Student: The target is a bacterial Tox-MPTase2 domain-containing protein: MSSTLSHESFHTQIRGKSREEEIQVIMRQMQAPEFKKTTDTFREGTAGYLQEELQKLYKENNRIFNKYIGKASELLKANGVNSVPIYLNGGNEIQF

The starting antibody Fv is: VH: EVQLQQSGPELVRPGASMKISCKASGYVFEVIIWNWVKQSHGKNLEWIGLIYDDDVARSYNQKFKGKATLTVDKSSSTAYMELLSLTSEDSAVYYCARDDMTEDTDEERTYWGQGTTLTVSS VL: QAVVTQESALTTSPGETVTLTCRSSTGAVSTNSDANWVQEKPDHLFTGLIGGTTNIQPGVPARFSGSLIGDKAALTITGAQTEDEAIYFCALGYQMLGVFGGGTKLTVL

A model of the two together, with the target as the first chain:
Amino acid sequence: MSSTLSHESFHTQIRGKSREEEIQVIMRQMQAPEFKKTTDTFREGTAGYLQEELQKLYKENNRIFNKYIGKASELLKANGVNSVPIYLNGGNEIQF
Amino acid sequence: EVQLQQSGPELVRPGASMKISCKASGYVFEVIIWNWVKQSHGKNLEWIGLIYDDDVARSYNQKFKGKATLTVDKSSSTAYMELLSLTSEDSAVYYCARDDMTEDTDEERTYWGQGTTLTVSS
Amino acid sequence: QAVVTQESALTTSPGETVTLTCRSSTGAVSTNSDANWVQEKPDHLFTGLIGGTTNIQPGVPARFSGSLIGDKAALTITGAQTEDEAIYFCALGYQMLGVFGGGTKLTVL
């Protein structure tokens, strides 16, 4: 039971991994020195995109979400985004 | 192995505020999430909220917005929860519970403090 | 208002396999739910057992496992021992952030 079940779990696609990869790329772009040289509109749009991807990641796999929200909140806040809405009954959010 | 030590039991008057501390010792992890939990009479557990170790990102159970405020002092590995405008309904045992993860693995470890008994008396 | 439901009490014997369940009032517990299992022993001693529905935490005896069974999250103890007598809570995180069940008192006789 244990080894066969573990093998099947290992082969199961983990929800949120492709979203995690996209978030990693966005965060890497936002940390690059060149990012500070872009327009305000571009930086705000990039932060908005990161926020949307984080919302989706929370729904897909909140354990993976938890790995990134700390670092991501700093990037978001620096670019005018102060929360990530998470859709639990009543519209909760991660505030920063 | 991480250990969580909470501040001692408190007896307070209605209307007061109080702050509970939770100090971690042991191995330092890269990703740390501090949770706070209330255990009322009759054993029920309620999640109060969480705060990430960066002292920036946090989330509260709607029931506890305006009642609880969470902060972290990363340099001392200590999380705090302040409870405001205390009433007898706030009498309970309060726990911190910390989720630790490394960035290189999907391993997660959860540590619990010993609890802090709060008694609000008239 | 979401409610998380657990058996109030279960009785087993040393060496037997027992399964505790955790059900959501809002629907089936799915693979994208973050079910966590916590053990409470006397004097308010809490120990995390399972996170992410299936992930046994380091240091937890191998007889503990987490799974989905039908529409519920499940904690299985394979070969229960007398020291497993405790209260077991589940909490669901995904659409149920911070909602604990009422706990299952497990008696091992």

Where do they meet?

Tutor: Mainly along the target helix bearing Arg63, Asn66 and Ser73, and a nearby strand whose Gln95 pairs backbones with heavy-chain Arg58. Numbering is sequential along each chain. All structures and binding outcomes here are predicted, not measured.

Student: Do we gain affinity with leucine in place of heavy-chain Val56, glycine in place of light-chain Asn32 and histidine in place of light-chain Gln95?

Tutor: Yes, predicted affinity improves. Leu56 rests against target Glu74 instead of Phe96, His95 meets target Tyr87, and position 32 stays peripheral. No single mutation can be credited, but all enter the parent sequence, our best design so far.

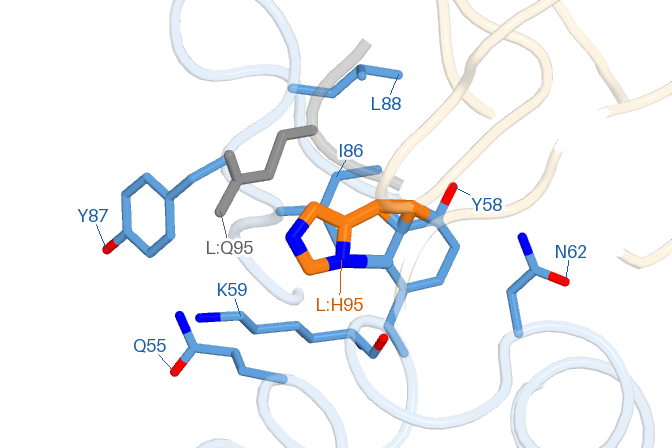
Histidine (orange) in place of light-chain Gln95 (gray, superimposed), with target residues including Tyr87 and Leu88 in blue. Each close-up shows one of several predicted models, with close polar atoms joined by dashes; the discussion ignores those that don't recur across predictions.

Student: Does it bind better with tyrosine in place of Leu56, histidine in place of Ser59 and asparagine in place of Asp106, all heavy-chain?

Tutor: No, predicted binding is far worse, with no reliable pose. Ser59's hydrogen bond to the target Glu93 backbone may be a casualty, but the mutations cannot be separated.

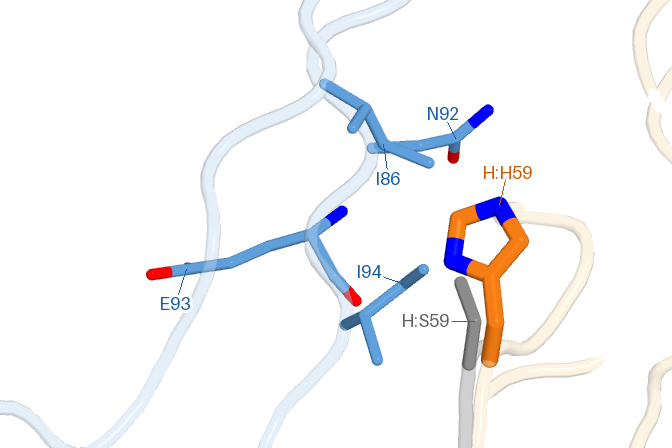
Histidine in place of heavy-chain Ser59, with target Glu93 and Ile94.

Student: Is phenylalanine in place of heavy-chain Tyr52 favourable or unfavourable?

Tutor: Unfavourable, in the prediction. The ring still lies against target Asn66 and Ile69, but the hydrogen bond to Asn66 goes with the hydroxyl, suggesting that this bond matters.

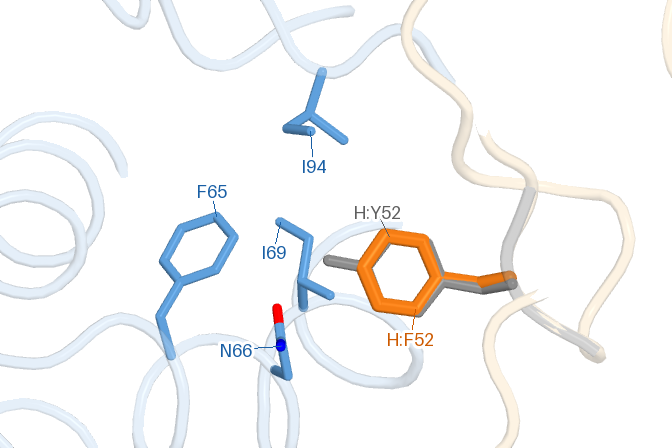
Phenylalanine in place of heavy-chain Tyr52, with target Asn66 and Ile69.

Student: How does a design fare with serine in place of heavy-chain Asp54, asparagine in place of heavy-chain Ser59 and aspartate in place of light-chain Gly51?

Tutor: It is predicted to fare worse than the parent sequence. Ser54 settles against target Gly70 and Asp51 forms a salt bridge with target Arg63, but Asn59 lacks serine's bond to target Glu93. That loss may outweigh the gains.

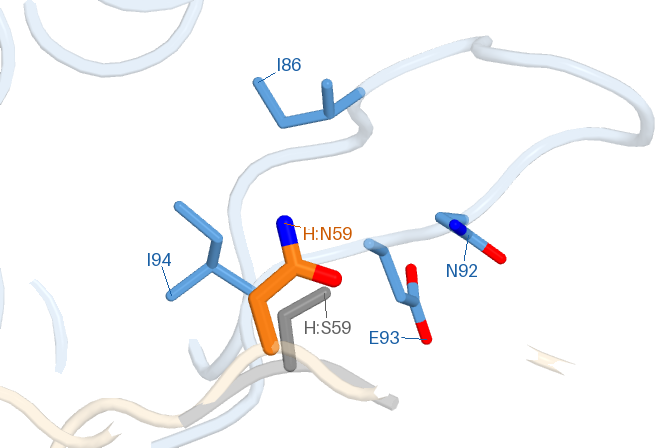
Asparagine in place of heavy-chain Ser59, with target Glu93 and Ile94.

Student: What happens with asparagine in place of heavy-chain Leu56?

Tutor: Computed binding drops sharply. Leucine leans on target Glu74, whereas asparagine only grazes target Gln95. Neighbouring binder residues gain contacts, but apparently these cannot replace leucine's nonpolar packing.

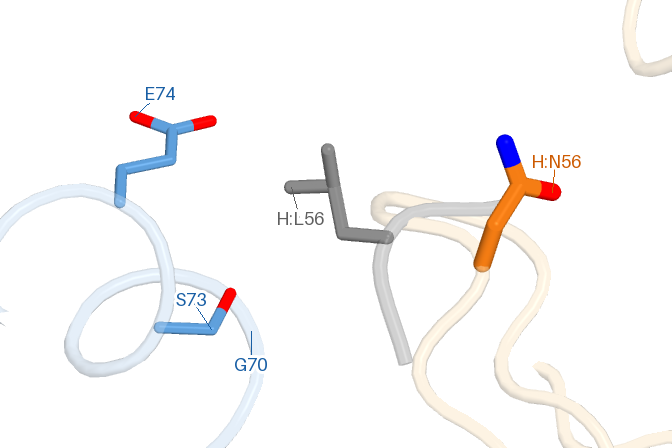
Asparagine in place of heavy-chain Leu56, with target Gly70, Ser73 and Glu74.

Student: Is valine in place of heavy-chain Ala57 a gain-of-affinity mutation?

Tutor: No, expected affinity falls greatly, and the antibody cannot be placed with confidence. Alanine skims the target from Ile94 to Phe96, so a branched side chain may not fit there.

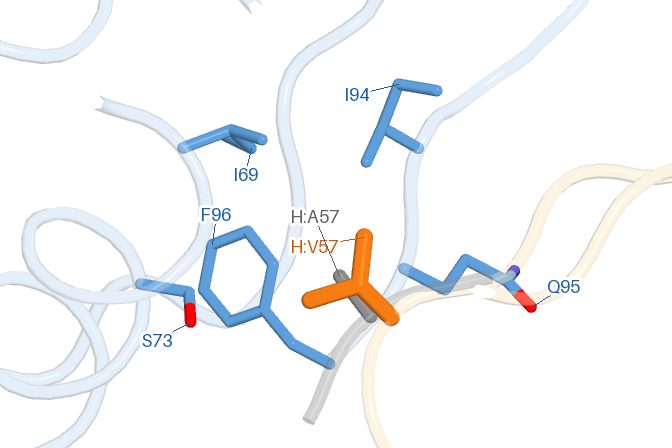
Valine in place of heavy-chain Ala57, with target Ile94, Gln95 and Phe96.

Student: Does binding improve with serine in place of heavy-chain Arg58, tyrosine in place of light-chain Gly52 and histidine in place of light-chain Gly93?

Tutor: No, modelled binding is much worse, and the pose is uncertain. The glycines sit near target Arg63 and Leu88, where rings might crowd, while serine might unsettle the backbone pairing with target Gln95.

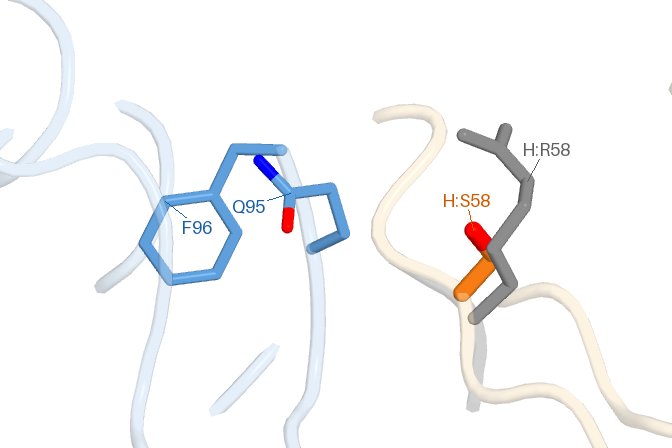
Serine in place of heavy-chain Arg58, with target Gln95 and Phe96.

Student: Is tyrosine in place of heavy-chain Met101 favourable or unfavourable?

Tutor: Favourable, as predicted. Methionine only brushes target Arg63 and Asn66, while tyrosine both packs against Asn66 and hydrogen-bonds to it. A ring with a polar tip seems to suit that amide, and Tyr101 joins the parent sequence.

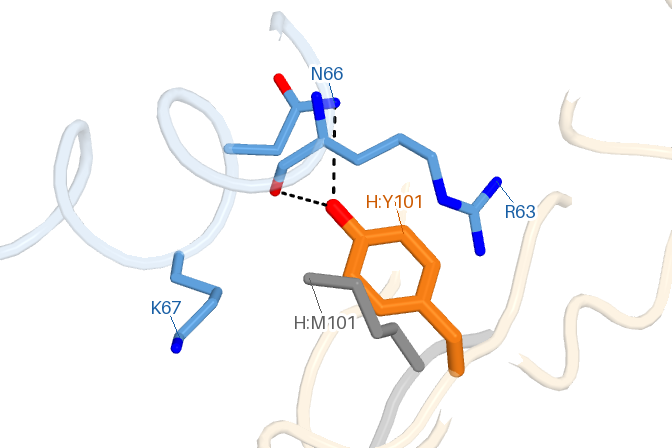
Tyrosine in place of heavy-chain Met101, with target Arg63, Asn66 and Lys67.

Student: How do we fare with aspartate in place of heavy-chain Tyr52, proline in place of light-chain Gly52 and glutamate in place of light-chain Tyr94?

Tutor: Far worse, by prediction, and no dependable complex emerges. In the parent sequence, Tyr52 covers target Asn66, Ile69 and Ile94, and Tyr94 touches target Lys59. Acids probably replace those rings poorly, and proline could distort its loop.

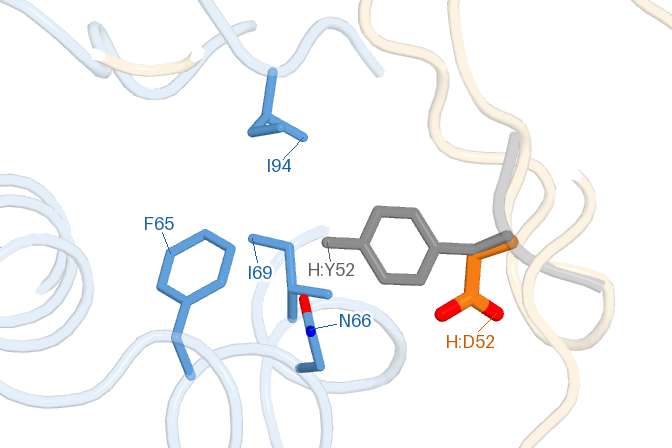
Aspartate in place of heavy-chain Tyr52, overlaid on the earlier pose, with target Asn66, Ile69 and Ile94.

Student: Suppose we put asparagine in place of heavy-chain Asp54. What happens?

Tutor: Predicted binding increases. Aspartate hardly reaches target Gly70 in the parent sequence, but asparagine hydrogen-bonds to its backbone and to target Ser73. The likely reason is that an amide can donate hydrogen bonds, which a carboxylate cannot. Heavy-chain Leu56 also gains contact with target Ser73 and Phe96. Asn54 is kept.

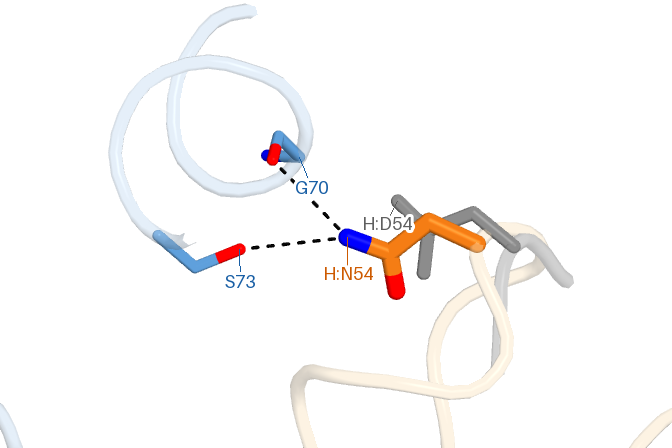
Asparagine in place of heavy-chain Asp54, with target Gly70 and Ser73.

Student: Does isoleucine in place of heavy-chain Asp99 raise affinity?

Tutor: No, computed affinity is about the same. Neither residue touches the target consistently, and the contacts that shift elsewhere bring no clear benefit. Asp99 stays.

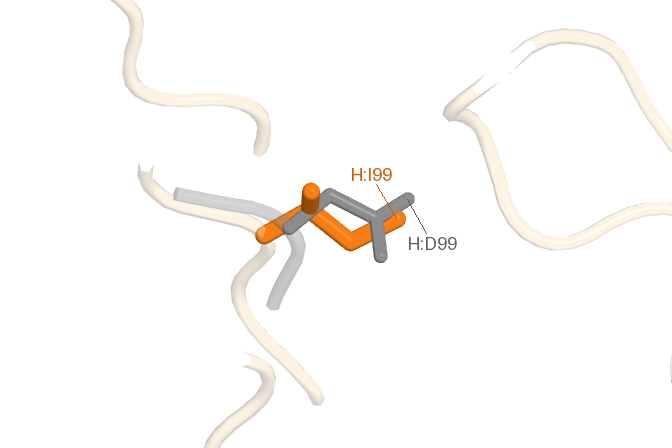
Isoleucine in place of heavy-chain Asp99, with no target residue near enough to show.

Student: Does it bind better with lysine in place of heavy-chain Arg58, leucine in place of heavy-chain Glu103 and glutamate in place of light-chain Asp34?

Tutor: Yes, modelled binding goes up. Lys58 preserves the backbone pairing with target Gln95, and Glu34 the hydrogen bond to target Asn62. Where Glu103 touches only target Lys67, Leu103 also reaches Arg63 and Ile64, plausibly matching their hydrocarbon portions. Its share is not isolated, and all three carry forward.

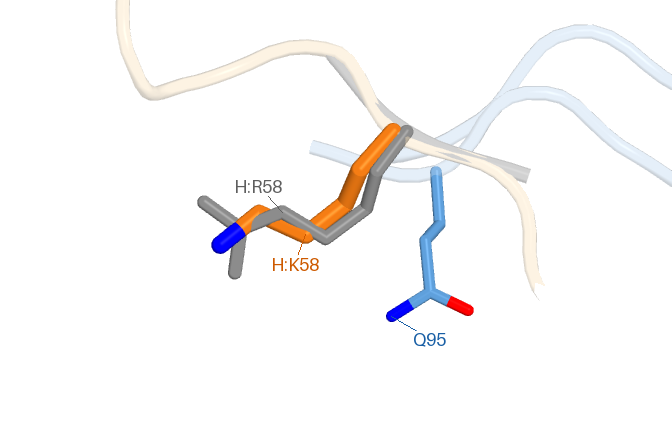
Lysine in place of heavy-chain Arg58, with target Gln95.

Student: Take methionine in place of heavy-chain Ile33, leucine in place of heavy-chain Asn54 and glutamate in place of light-chain Tyr94. Favourable or unfavourable?

Tutor: Strongly unfavourable in the prediction, which yields no trustworthy pose. Leucine's side chain cannot hydrogen-bond as Asn54 does. Ile33's packing against target Asn66 and Tyr94's against target Tyr58, Asn62 and Leu88 may suffer too.

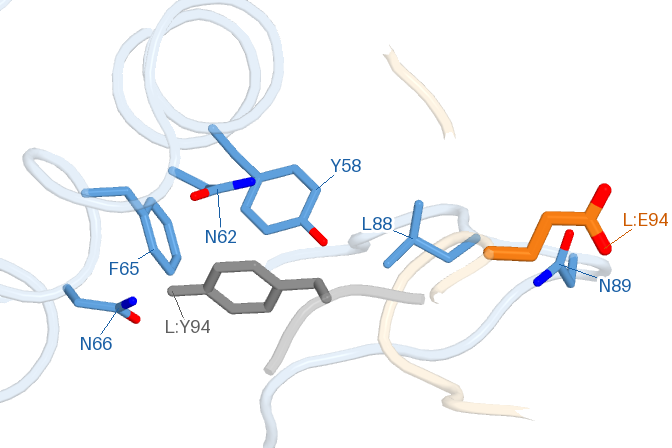
Glutamate in place of light-chain Tyr94, overlaid on the earlier pose, with target Tyr58, Asn62 and Leu88.

Student: How does threonine in place of heavy-chain Leu56 compare with the parent sequence?

Tutor: It is expected to bind worse. Threonine still meets target Ser73 and Phe96 but loses Glu74, so it seems too short to span the patch.

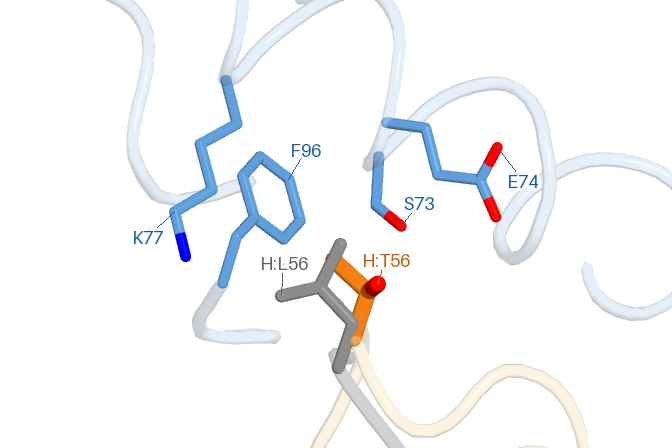
Threonine in place of heavy-chain Leu56, with target Ser73, Glu74 and Phe96.

Student: What happens with isoleucine in place of heavy-chain Leu56, arginine in place of light-chain Tyr94 and serine in place of light-chain Leu97?

Tutor: Predicted binding decreases. Ser97 gains a hydrogen bond to target Asn92, but Ile56 loses target Ser73, and Arg94 merely grazes target Tyr58 and Leu88. Either loss of packing could contribute.

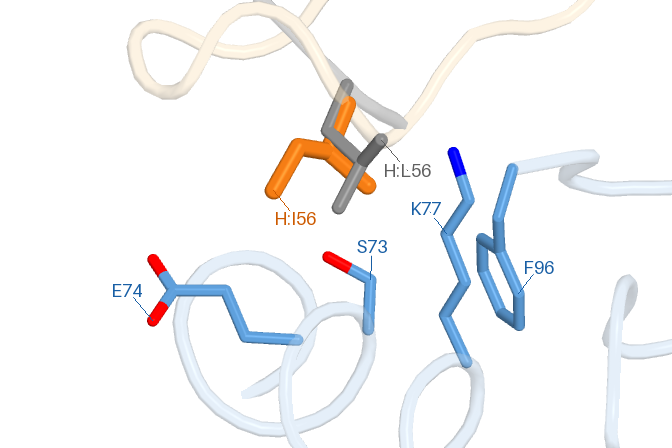
Isoleucine in place of heavy-chain Leu56, with target Ser73, Glu74 and Phe96.

Student: Do we gain affinity with leucine in place of Tyr52, isoleucine in place of Leu56 and methionine in place of Tyr101, all heavy-chain?

Tutor: No, computed affinity is much lower. Both tyrosines' hydrogen bonds to target Asn66 vanish, Leu52 retains only target Ile69, and Ile56 makes just glancing contacts. The losses probably add up.

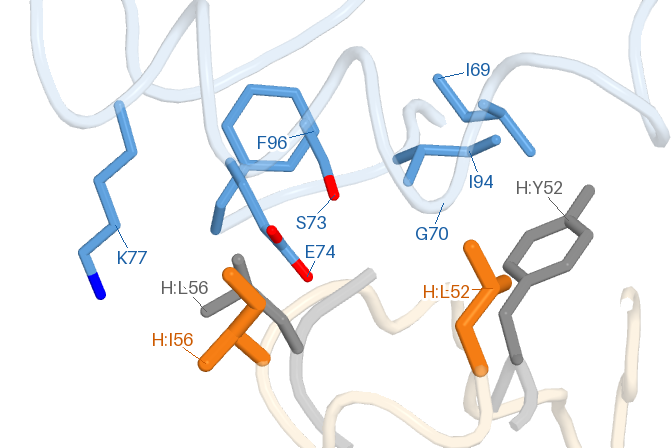
Isoleucine in place of heavy-chain Leu56 and leucine in place of heavy-chain Tyr52, with target Ile69, Ser73 and Phe96.

Student: Which design is best overall?

Tutor: The one with heavy-chain Asn54, Leu56, Lys58, Tyr101 and Leu103, and light-chain Gly32, Glu34 and His95. It is predicted to bind far better than the start, with a confidently modelled interface: VH: EVQLQQSGPELVRPGASMKISCKASGYVFEVIIWNWVKQSHGKNLEWIGLIYDNDLAKSYNQKFKGKATLTVDKSSSTAYMELLSLTSEDSAVYYCARDDYTLDTDEERTYWGQGTTLTVSS VL: QAVVTQESALTTSPGETVTLTCRSSTGAVSTGSEANWVQEKPDHLFTGLIGGTTNIQPGVPARFSGSLIGDKAALTITGAQTEDEAIYFCALGYHMLGVFGGGTKLTVL

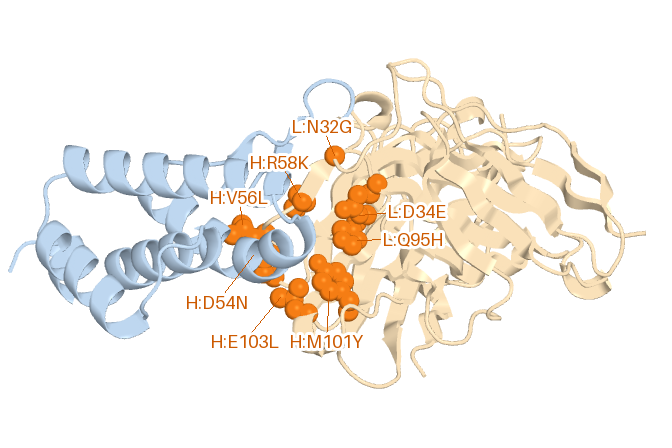
The final complex, with the target pale blue, the binder pale orange and the mutated side chains as orange spheres.

Student: So what does this target want from a binder?

Tutor: The predictions favour tyrosines at heavy-chain 52 and 101, both hydrogen-bonding to target Asn66, an amide at heavy-chain 54 for target Gly70 and Ser73, and leucine at heavy-chain 56 to span target Ser73, Glu74 and Phe96. Beside the target strand, they favour a small alanine at heavy-chain 57.

With less certainty, since these mutations come in groups, they favour lysine or arginine at heavy-chain 58 and serine at 59 along that strand, leucine at heavy-chain 103 against target Ile64, and tyrosine at light-chain 94 against target Tyr58 and Leu88. Acidic heavy-chain Asp106 and Glu108 pair with target Arg63 in the final model.

They argue against removing the hydroxyl at heavy-chain 52, putting a small polar residue at 56, adding bulk at 57, or trading the interface tyrosines for charged side chains.